Substitutions in a minibinder against UPF0102 protein SAMN04489834_1641

The target is the UPF0102 protein SAMN04489834_1641 from Actinomycetes.

Target sequence: MAERDVPLGGRGNQRRDNQRLGNQWLGRYGEQQAVRYLESTGYRVLERNWRCRQGEIDVVAEQRGQLVFVEVKTRTSDAFGHPFEAITAAKLRRMHVLARLWCAAHPGITGPVRLDVIGVLAPGGSLPRIEHLEGVHA

Starting minibinder sequence: MKPFPEVAGDIEALVEELRHFKFRFRGKVHEVIIKRAFIRPRGDKVKVTLVAKIEDNSGEFFTLLPHFLVRSAEEFRRKLKRRLERILA

Co-folded model of the target and the binder:
Amino acid sequence: MAERDVPLGGRGNQRRDNQRLGNQWLGRYGEQQAVRYLESTGYRVLERNWRCRQGEIDVVAEQRGQLVFVEVKTRTSDAFGHPFEAITAAKLRRMHVLARLWCAAHPGITGPVRLDVIGVLAPGGSLPRIEHLEGVHA
Amino acid sequence: MKPFPEVAGDIEALVEELRHFKFRFRGKVHEVIIKRAFIRPRGDKVKVTLVAKIEDNSGEFFTLLPHFLVRSAEEFRRKLKRRLERILA
């Protein structure tokens, strides 16, 4: 059966590198699934993985005139808790700051701001389960 | 603090009591529905995360109520009230 934590063969030094690459792969997979979900449910994705000195925004999208800033959390199982449990008040405050910075960098794009969280549970052996929480407040 | 299973049980019972309730704040009544609760041990405290829906005559919205760190159900009830007041202010 497909494994969530595939044992990395080989040498100890490469174990850390392979685990980092595996985590990057899972994160990229989860973001891809979130983008597909958003586009299939009426969002227009404007940007992915926007970075500035203060941090990163996973997805910026537009829905019915709203600017939507999305944090994507991906897990292979809920053994370590549900993806939504990974969102802290500090993260929500940082998302607000990053949303304002994004808007300042794109002055031709305006609209009411909304923060969303998308949880992706990707067990590997079946289709991922996506949960979307629209309009999160700190 | 009481042992984690006992505190968690107390909090679970409180969440069930509060599954769907009216919250009055500054002359407005809001319907609050707790959709999900995650209750975890965290050191000598209990970590609670809620997903809730809040609605009034103007509409409805979902909210994520991150991480209450508490030692008892009484403390959780008090912190939940303060959190709702902050959100609705």

All structures and effects described here are computed predictions rather than measurements.

1. F38K with L64V has a strongly negative predicted effect relative to the starting design. In the starting binder, F38 on strand 2 rests against target H82 and E85, and L64 on strand 4 against target I87. With a charged lysine and a shorter valine in their places, the binder cannot be placed reliably. Lost nonpolar contact at either site could be responsible, and the start remains the running best.

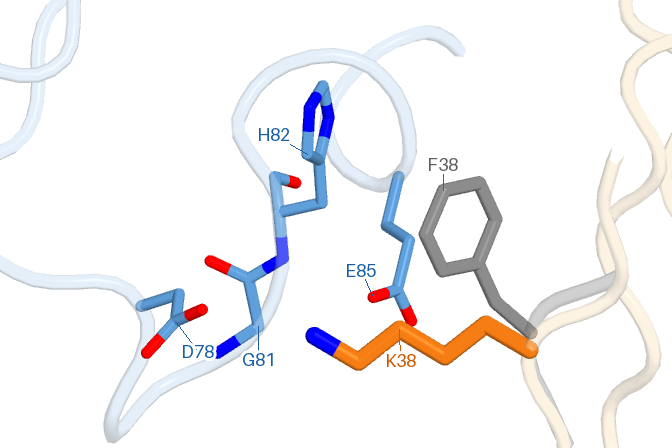
F38K overlaid on the starting complex near target D78, G81, H82 and E85, with the old side chain gray, the new one orange and target residues blue. In every panel, a dashed line is a polar contact in that particular model; a bond that most other predictions lack is treated as absent in the text.

2. M1P with L64H is computed to be highly favorable. Binder position 1 lies in a loop and has no lasting target contact before or after. Where L64 lay against target I87, H64 hydrogen-bonds to the backbone of target H137 and A138, and the binder shifts. Binder T49 now meets target E85, F62 meets target H137, and T63 pairs its backbone with target G135, while P66 leaves target A89 and H67 loses its bond to target E85 and its contact with target T88. A polar ring plausibly suits the backbone at the target's C-terminus, although neither substitution is tested alone. Both are carried forward in the new running best.

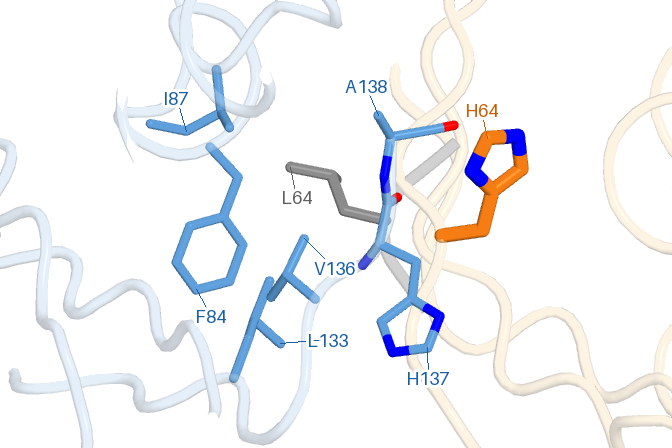
L64H with target F84, I87, L133, V136, H137 and A138.

3. With R40H, T49N and F62I, predicted affinity falls steeply. In the running best, R40 on strand 2 forms a salt bridge with target E85, T49 on strand 3 lies against the same glutamate, and F62 on strand 4 contacts target H137. No dependable binding mode emerges for the variant. A shorter, mostly neutral histidine is unlikely to preserve the salt bridge, but the three effects cannot be separated.

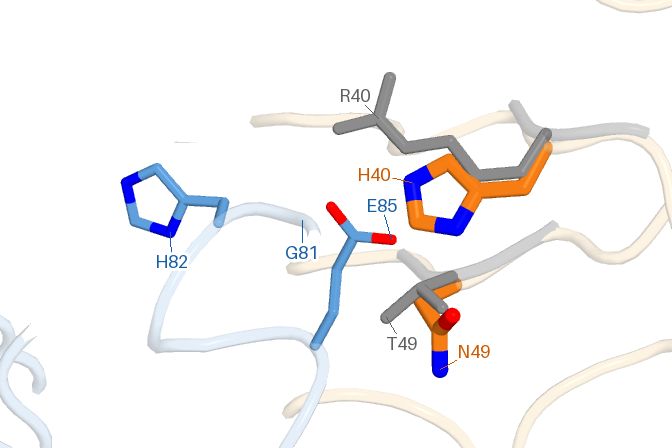
R40H and T49N overlaid on the earlier complex, beside target G81, H82 and E85.

4. The predicted effect of F38S with I87W is strongly negative. Serine removes the ring that covers target H82 and E85, while tryptophan adds bulk on helix 2, where binder I87 only grazes target H137 and A138. The binder's placement becomes uncertain, which could reflect lost packing, crowding or both.

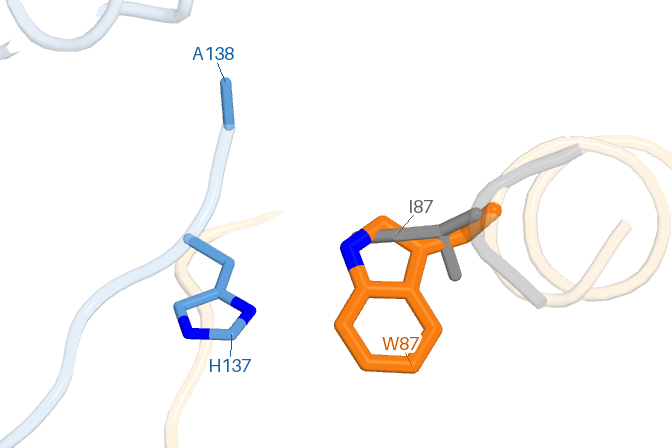
Binder I87W superimposed on the earlier complex, near target H137 and A138.

5. F38I, T63V and L65F together are computed to be very unfavorable. On strand 4 of the running best, T63 contacts target L133 and V136 and hydrogen-bonds with the backbone of target E134, G135 and H137. Binder L65 sits among the hydrophobic target residues F84, I87, L133 and V136. The variant loses a hydroxyl at 63 and a ring at 38 and gains bulk at 65, any of which might explain why it yields no convincing complex.

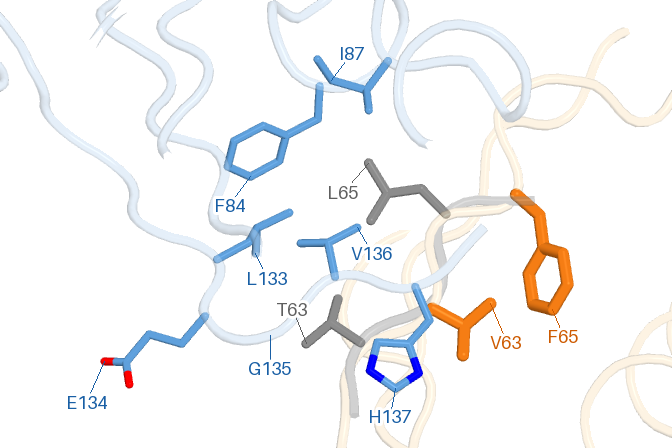
T63V and L65F overlaid on the earlier complex, with target F84, I87 and L133 through H137.

6. F38M with R40M makes predicted affinity fall sharply. Methionine offers neither the flat face that F38 presents to target H82 and E85 nor the charge that pairs R40 with that glutamate. The interface is no longer reliably defined, suggesting that flexible nonpolar chains serve this patch poorly.

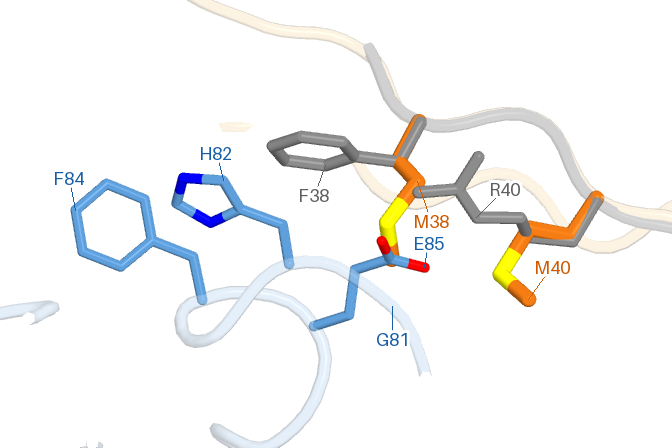
F38M and R40M set onto the earlier complex, by target G81, H82, F84 and E85.

7. K47L alone has a large negative predicted effect. K47 on binder strand 3 only brushes target E85, and leucine keeps no consistent contact. The binder nevertheless moves: F61 reaches target H137 and H64 engages target F84 and I87, while the contacts gained by T49, F62 and T63 in design 2 disappear. Positive charge near target E85 may matter more than so light a contact implies.

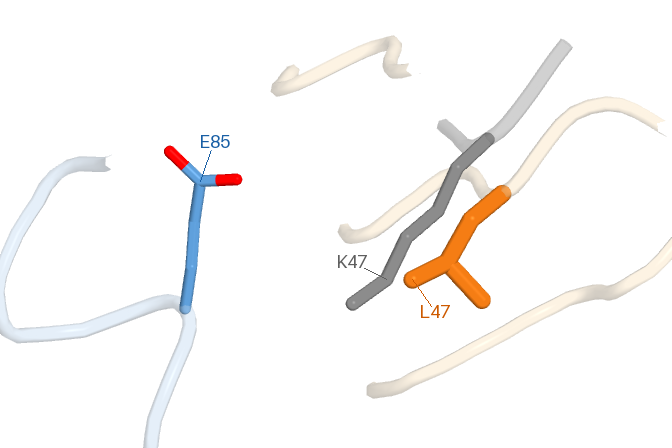
K47L beside target E85.

8. R36P with I87L is computed to be strongly unfavorable. R36 on strand 2 forms a salt bridge with target E131, whereas binder I87 is at the fringe of target H137 and A138. The variant has no trustworthy placement. Proline removes the charge and may also disturb the strand, though this design alone cannot apportion the loss.

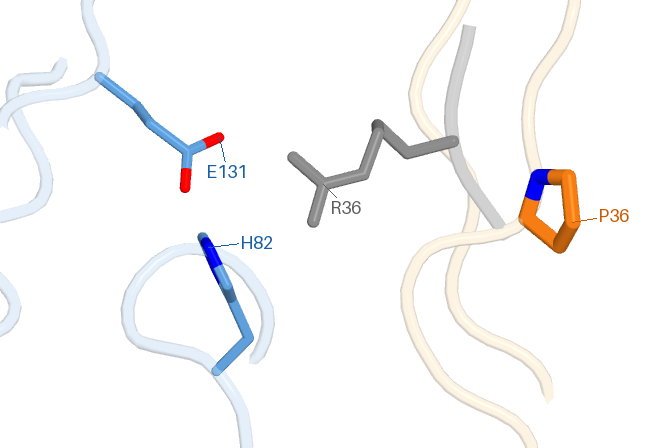
R36P overlaid on the earlier complex, near target H82 and E131.

9. I87L by itself leaves predicted affinity essentially unchanged. The leucine makes only glancing contact with target A138, much as isoleucine did with target H137 and A138. This tolerance points to R36P as the damaging substitution in design 8. I87L is not retained, and design 2 remains the running best.

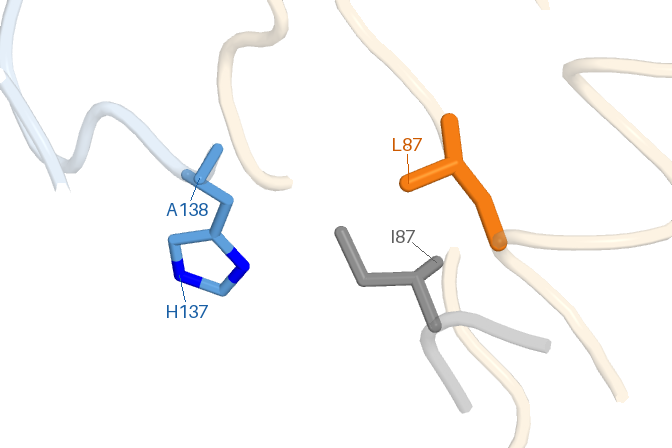
Binder I87L with target H137 and A138.

10. With F62K, predicted affinity rises. Lysine lies against target H137 as phenylalanine did, so that contact does not require a ring. Elsewhere, binder R36 gains a hydrogen bond to target H82, H64 settles against target H137, and T63 loses its backbone bond to target G135. Lysine may suit the site because its methylene groups preserve packing while its charged tip can remain solvated. F62K joins the running best.

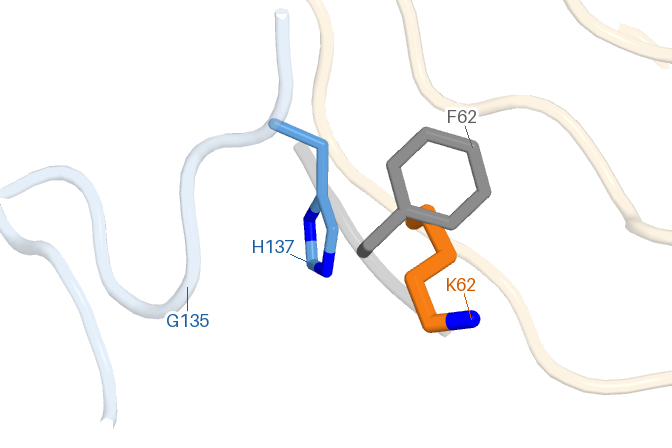
F62K next to target G135 and H137.

11. The predicted effect of R36L is strongly negative. Leucine finds a nonpolar contact with target F84 but gives up the salt bridge to target E131 and the hydrogen bond to target H82. Because this substitution is made alone, it suggests that hydrophobic packing here does not make up for arginine's polar interactions.

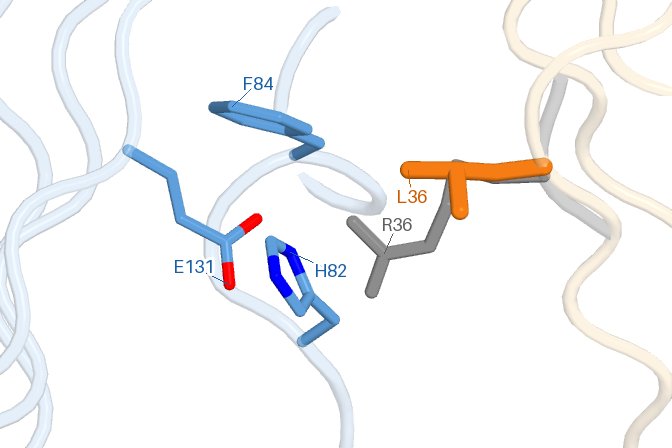
R36L among target H82, F84 and E131.

12. R40E, V51F and K62N produce a large fall in predicted affinity. Glutamate puts a like charge where R40 paired with target E85, phenylalanine enlarges the strand 3 residue adjoining target L133, and asparagine shortens the side chain along target H137. No clear binding mode remains. Charge repulsion is a plausible contributor, but is not isolated.

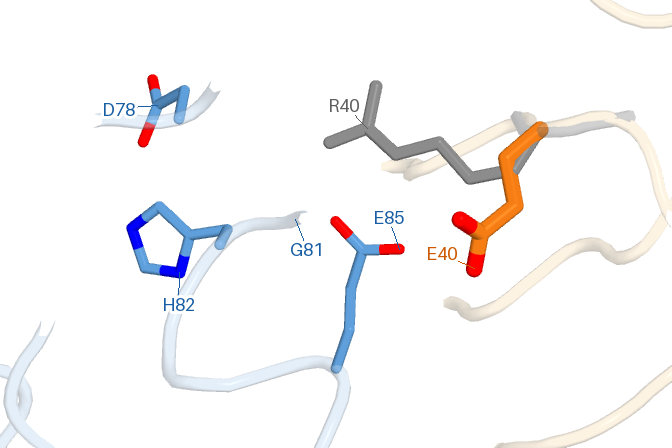
R40E superimposed on the earlier complex, with target D78, G81, H82 and E85.

13. T63A is computed to be highly unfavorable. In the running best, binder T63 shares a backbone hydrogen bond with target H137. Alanine could make that bond too, so this contact does not explain why the variant cannot be positioned with confidence. Threonine's branched, hydroxyl-bearing side chain may help hold strand 4 in shape for pairing.

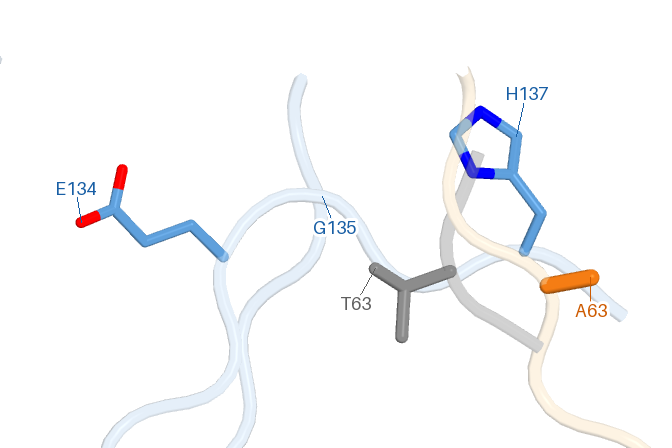
T63A overlaid on the earlier complex, beside target E134, G135 and H137.

14. Combining R36Y, F38M and K62E has a strongly negative predicted effect. The substitutions remove the arginine bonded to target E131 and H82, take away the ring against target H82 and E85, and reverse the charge beside target H137. The resulting complex is too uncertain to show which matters most.

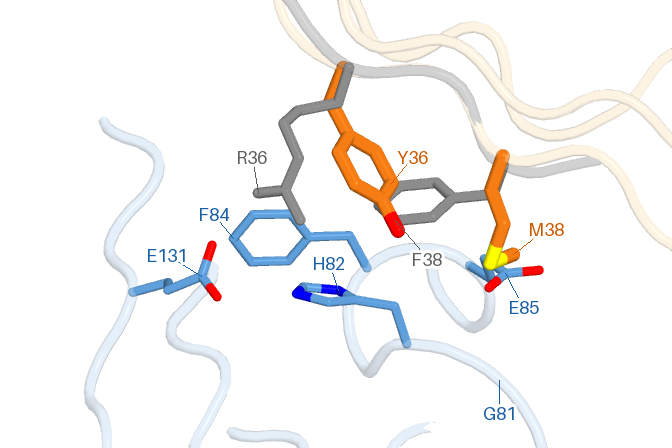
R36Y and F38M set onto the earlier complex, near target G81, H82, F84, E85 and E131.

15. For R36Y with F38Y, predicted affinity falls, though less than in design 14. Binder Y36 merely skims target F84 and lacks arginine's bonds to target E131 and H82. Binder Y38 preserves the packing against target H82 and E85 and adds a hydrogen bond to that histidine. The contacts suggest that the cost lies at position 36, but F38Y is not tested alone.

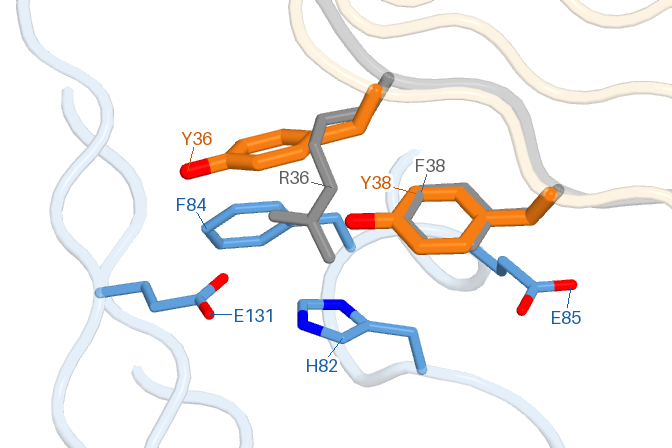
F38Y and R36Y with target H82, F84, E85 and E131.

16. R36K, F38Y and R40T are together computed to be very unfavorable. Lysine retains the charge of R36 but may not reach both target E131 and H82, and threonine cannot reproduce the salt bridge from R40 to target E85. The binder has no well-defined placement, so a ring at 38 appears insufficient when both arginines change.

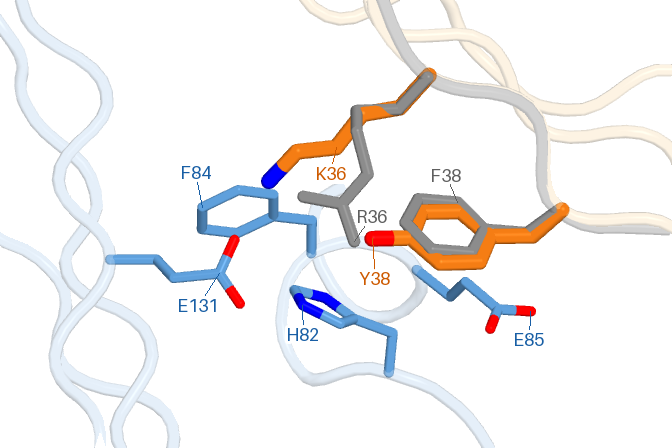
F38Y and R36K overlaid on the earlier complex, by target H82, F84, E85 and E131.

17. K62G with L65Y causes predicted affinity to fall greatly. Glycine removes the side chain lying on target H137 and may loosen strand 4. Tyrosine brings a larger, more polar group to where leucine fits among target F84, I87, L133 and V136. Either could account for the absence of a reliable complex.

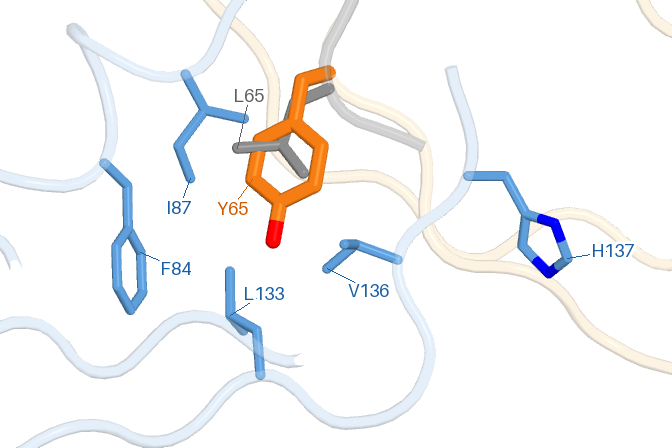
L65Y with target F84, I87, L133, V136 and H137.

18. The predicted effect of F38V, K62I and T63I is large and negative. In the running best, F38 covers target H82 and E85, while K62 and T63 engage target H137; the variant's contacts cannot be assigned reliably. Isoleucine keeps threonine's branching without its hydroxyl, but the other substitutions obscure whether that matters.

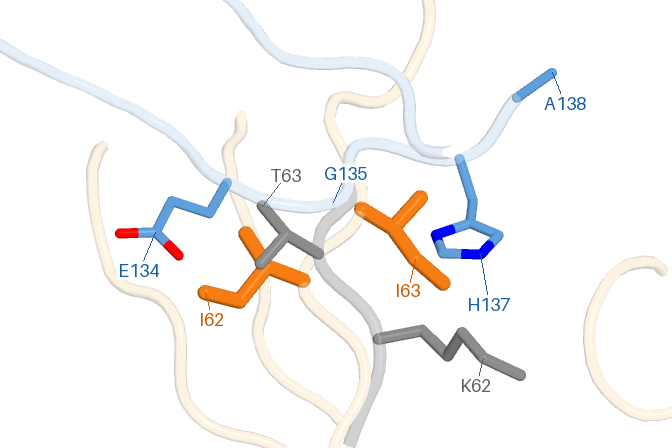
T63I and K62I superimposed on the earlier complex, near target E134, G135, H137 and A138.

19. A52M, H64Y and P66N are together computed to be favorable. Binder position 52, on strand 3, has no persistent target contact in either form. Y64 stays against target H137 but lacks histidine's hydrogen bonds to the target backbone, and N66 lightly meets target H137 and A138, where proline had no stable contact. Binder L65 gains a backbone hydrogen bond with target H137 while leaving target L133, and R36 loses its bond to target H82. Removing proline may let strand 4 pair more readily, although no single substitution can be credited. All three are kept.

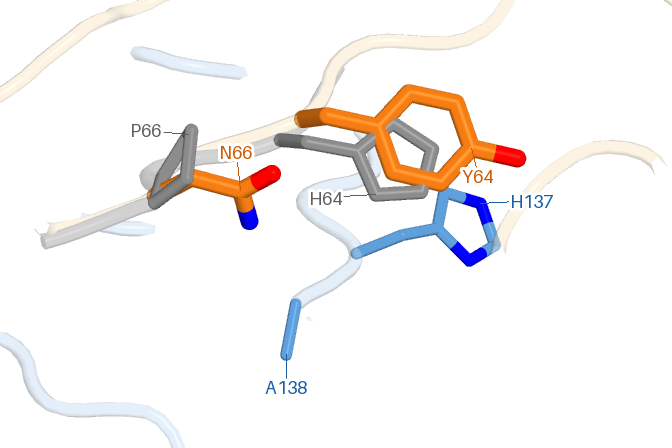
H64Y and P66N beside target H137 and A138.

Design 19 is the best overall. It carries M1P, A52M, F62K, L64Y and P66N relative to the start, its predicted affinity is much higher, and its interface is modelled with confidence.

Final sequence: PKPFPEVAGDIEALVEELRHFKFRFRGKVHEVIIKRAFIRPRGDKVKVTLVMKIEDNSGEFKTYLNHFLVRSAEEFRRKLKRRLERILA

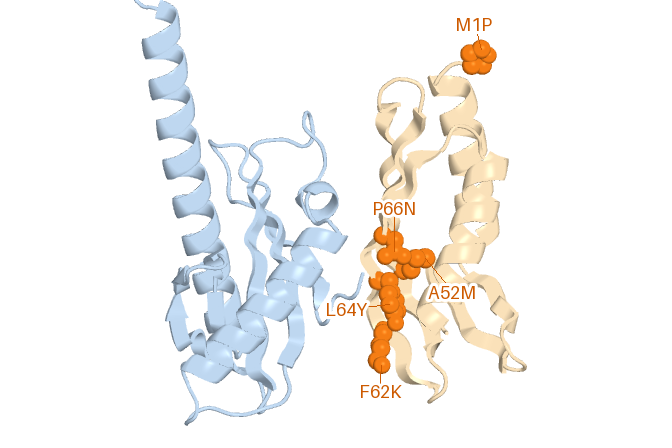
The whole final complex, with the target pale blue, the binder pale orange and side chains that differ from the start as orange spheres.

The predictions favor a binder that combines charge pairing with backbone pairing along the target's C-terminal tail. On strand 2, they favor arginines at 36 and 40, facing target E131 and E85 respectively, and an aromatic ring at 38 against target H82 and E85. The evidence is most direct for R36, since 38 and 40 change only in combinations. On strand 3, they favor keeping lysine at 47, with the small T49 and V51 lying against target E85 and L133.

On strand 4, the favored arrangement has T63 and L65 bonded through their backbones to target H137, with the leucine side chain against target I87 and V136. Lysine is preferred to phenylalanine at binder position 62. A polar ring at 64 features in each improved design, accompanied in the best by asparagine instead of proline at 66, while H67 contacts target E85 and I87. The predictions argue against leucine at 36 or 47 and alanine at 63 and, less directly, against losing the charge at 40, removing the ring at 38 or putting an aromatic residue at 65.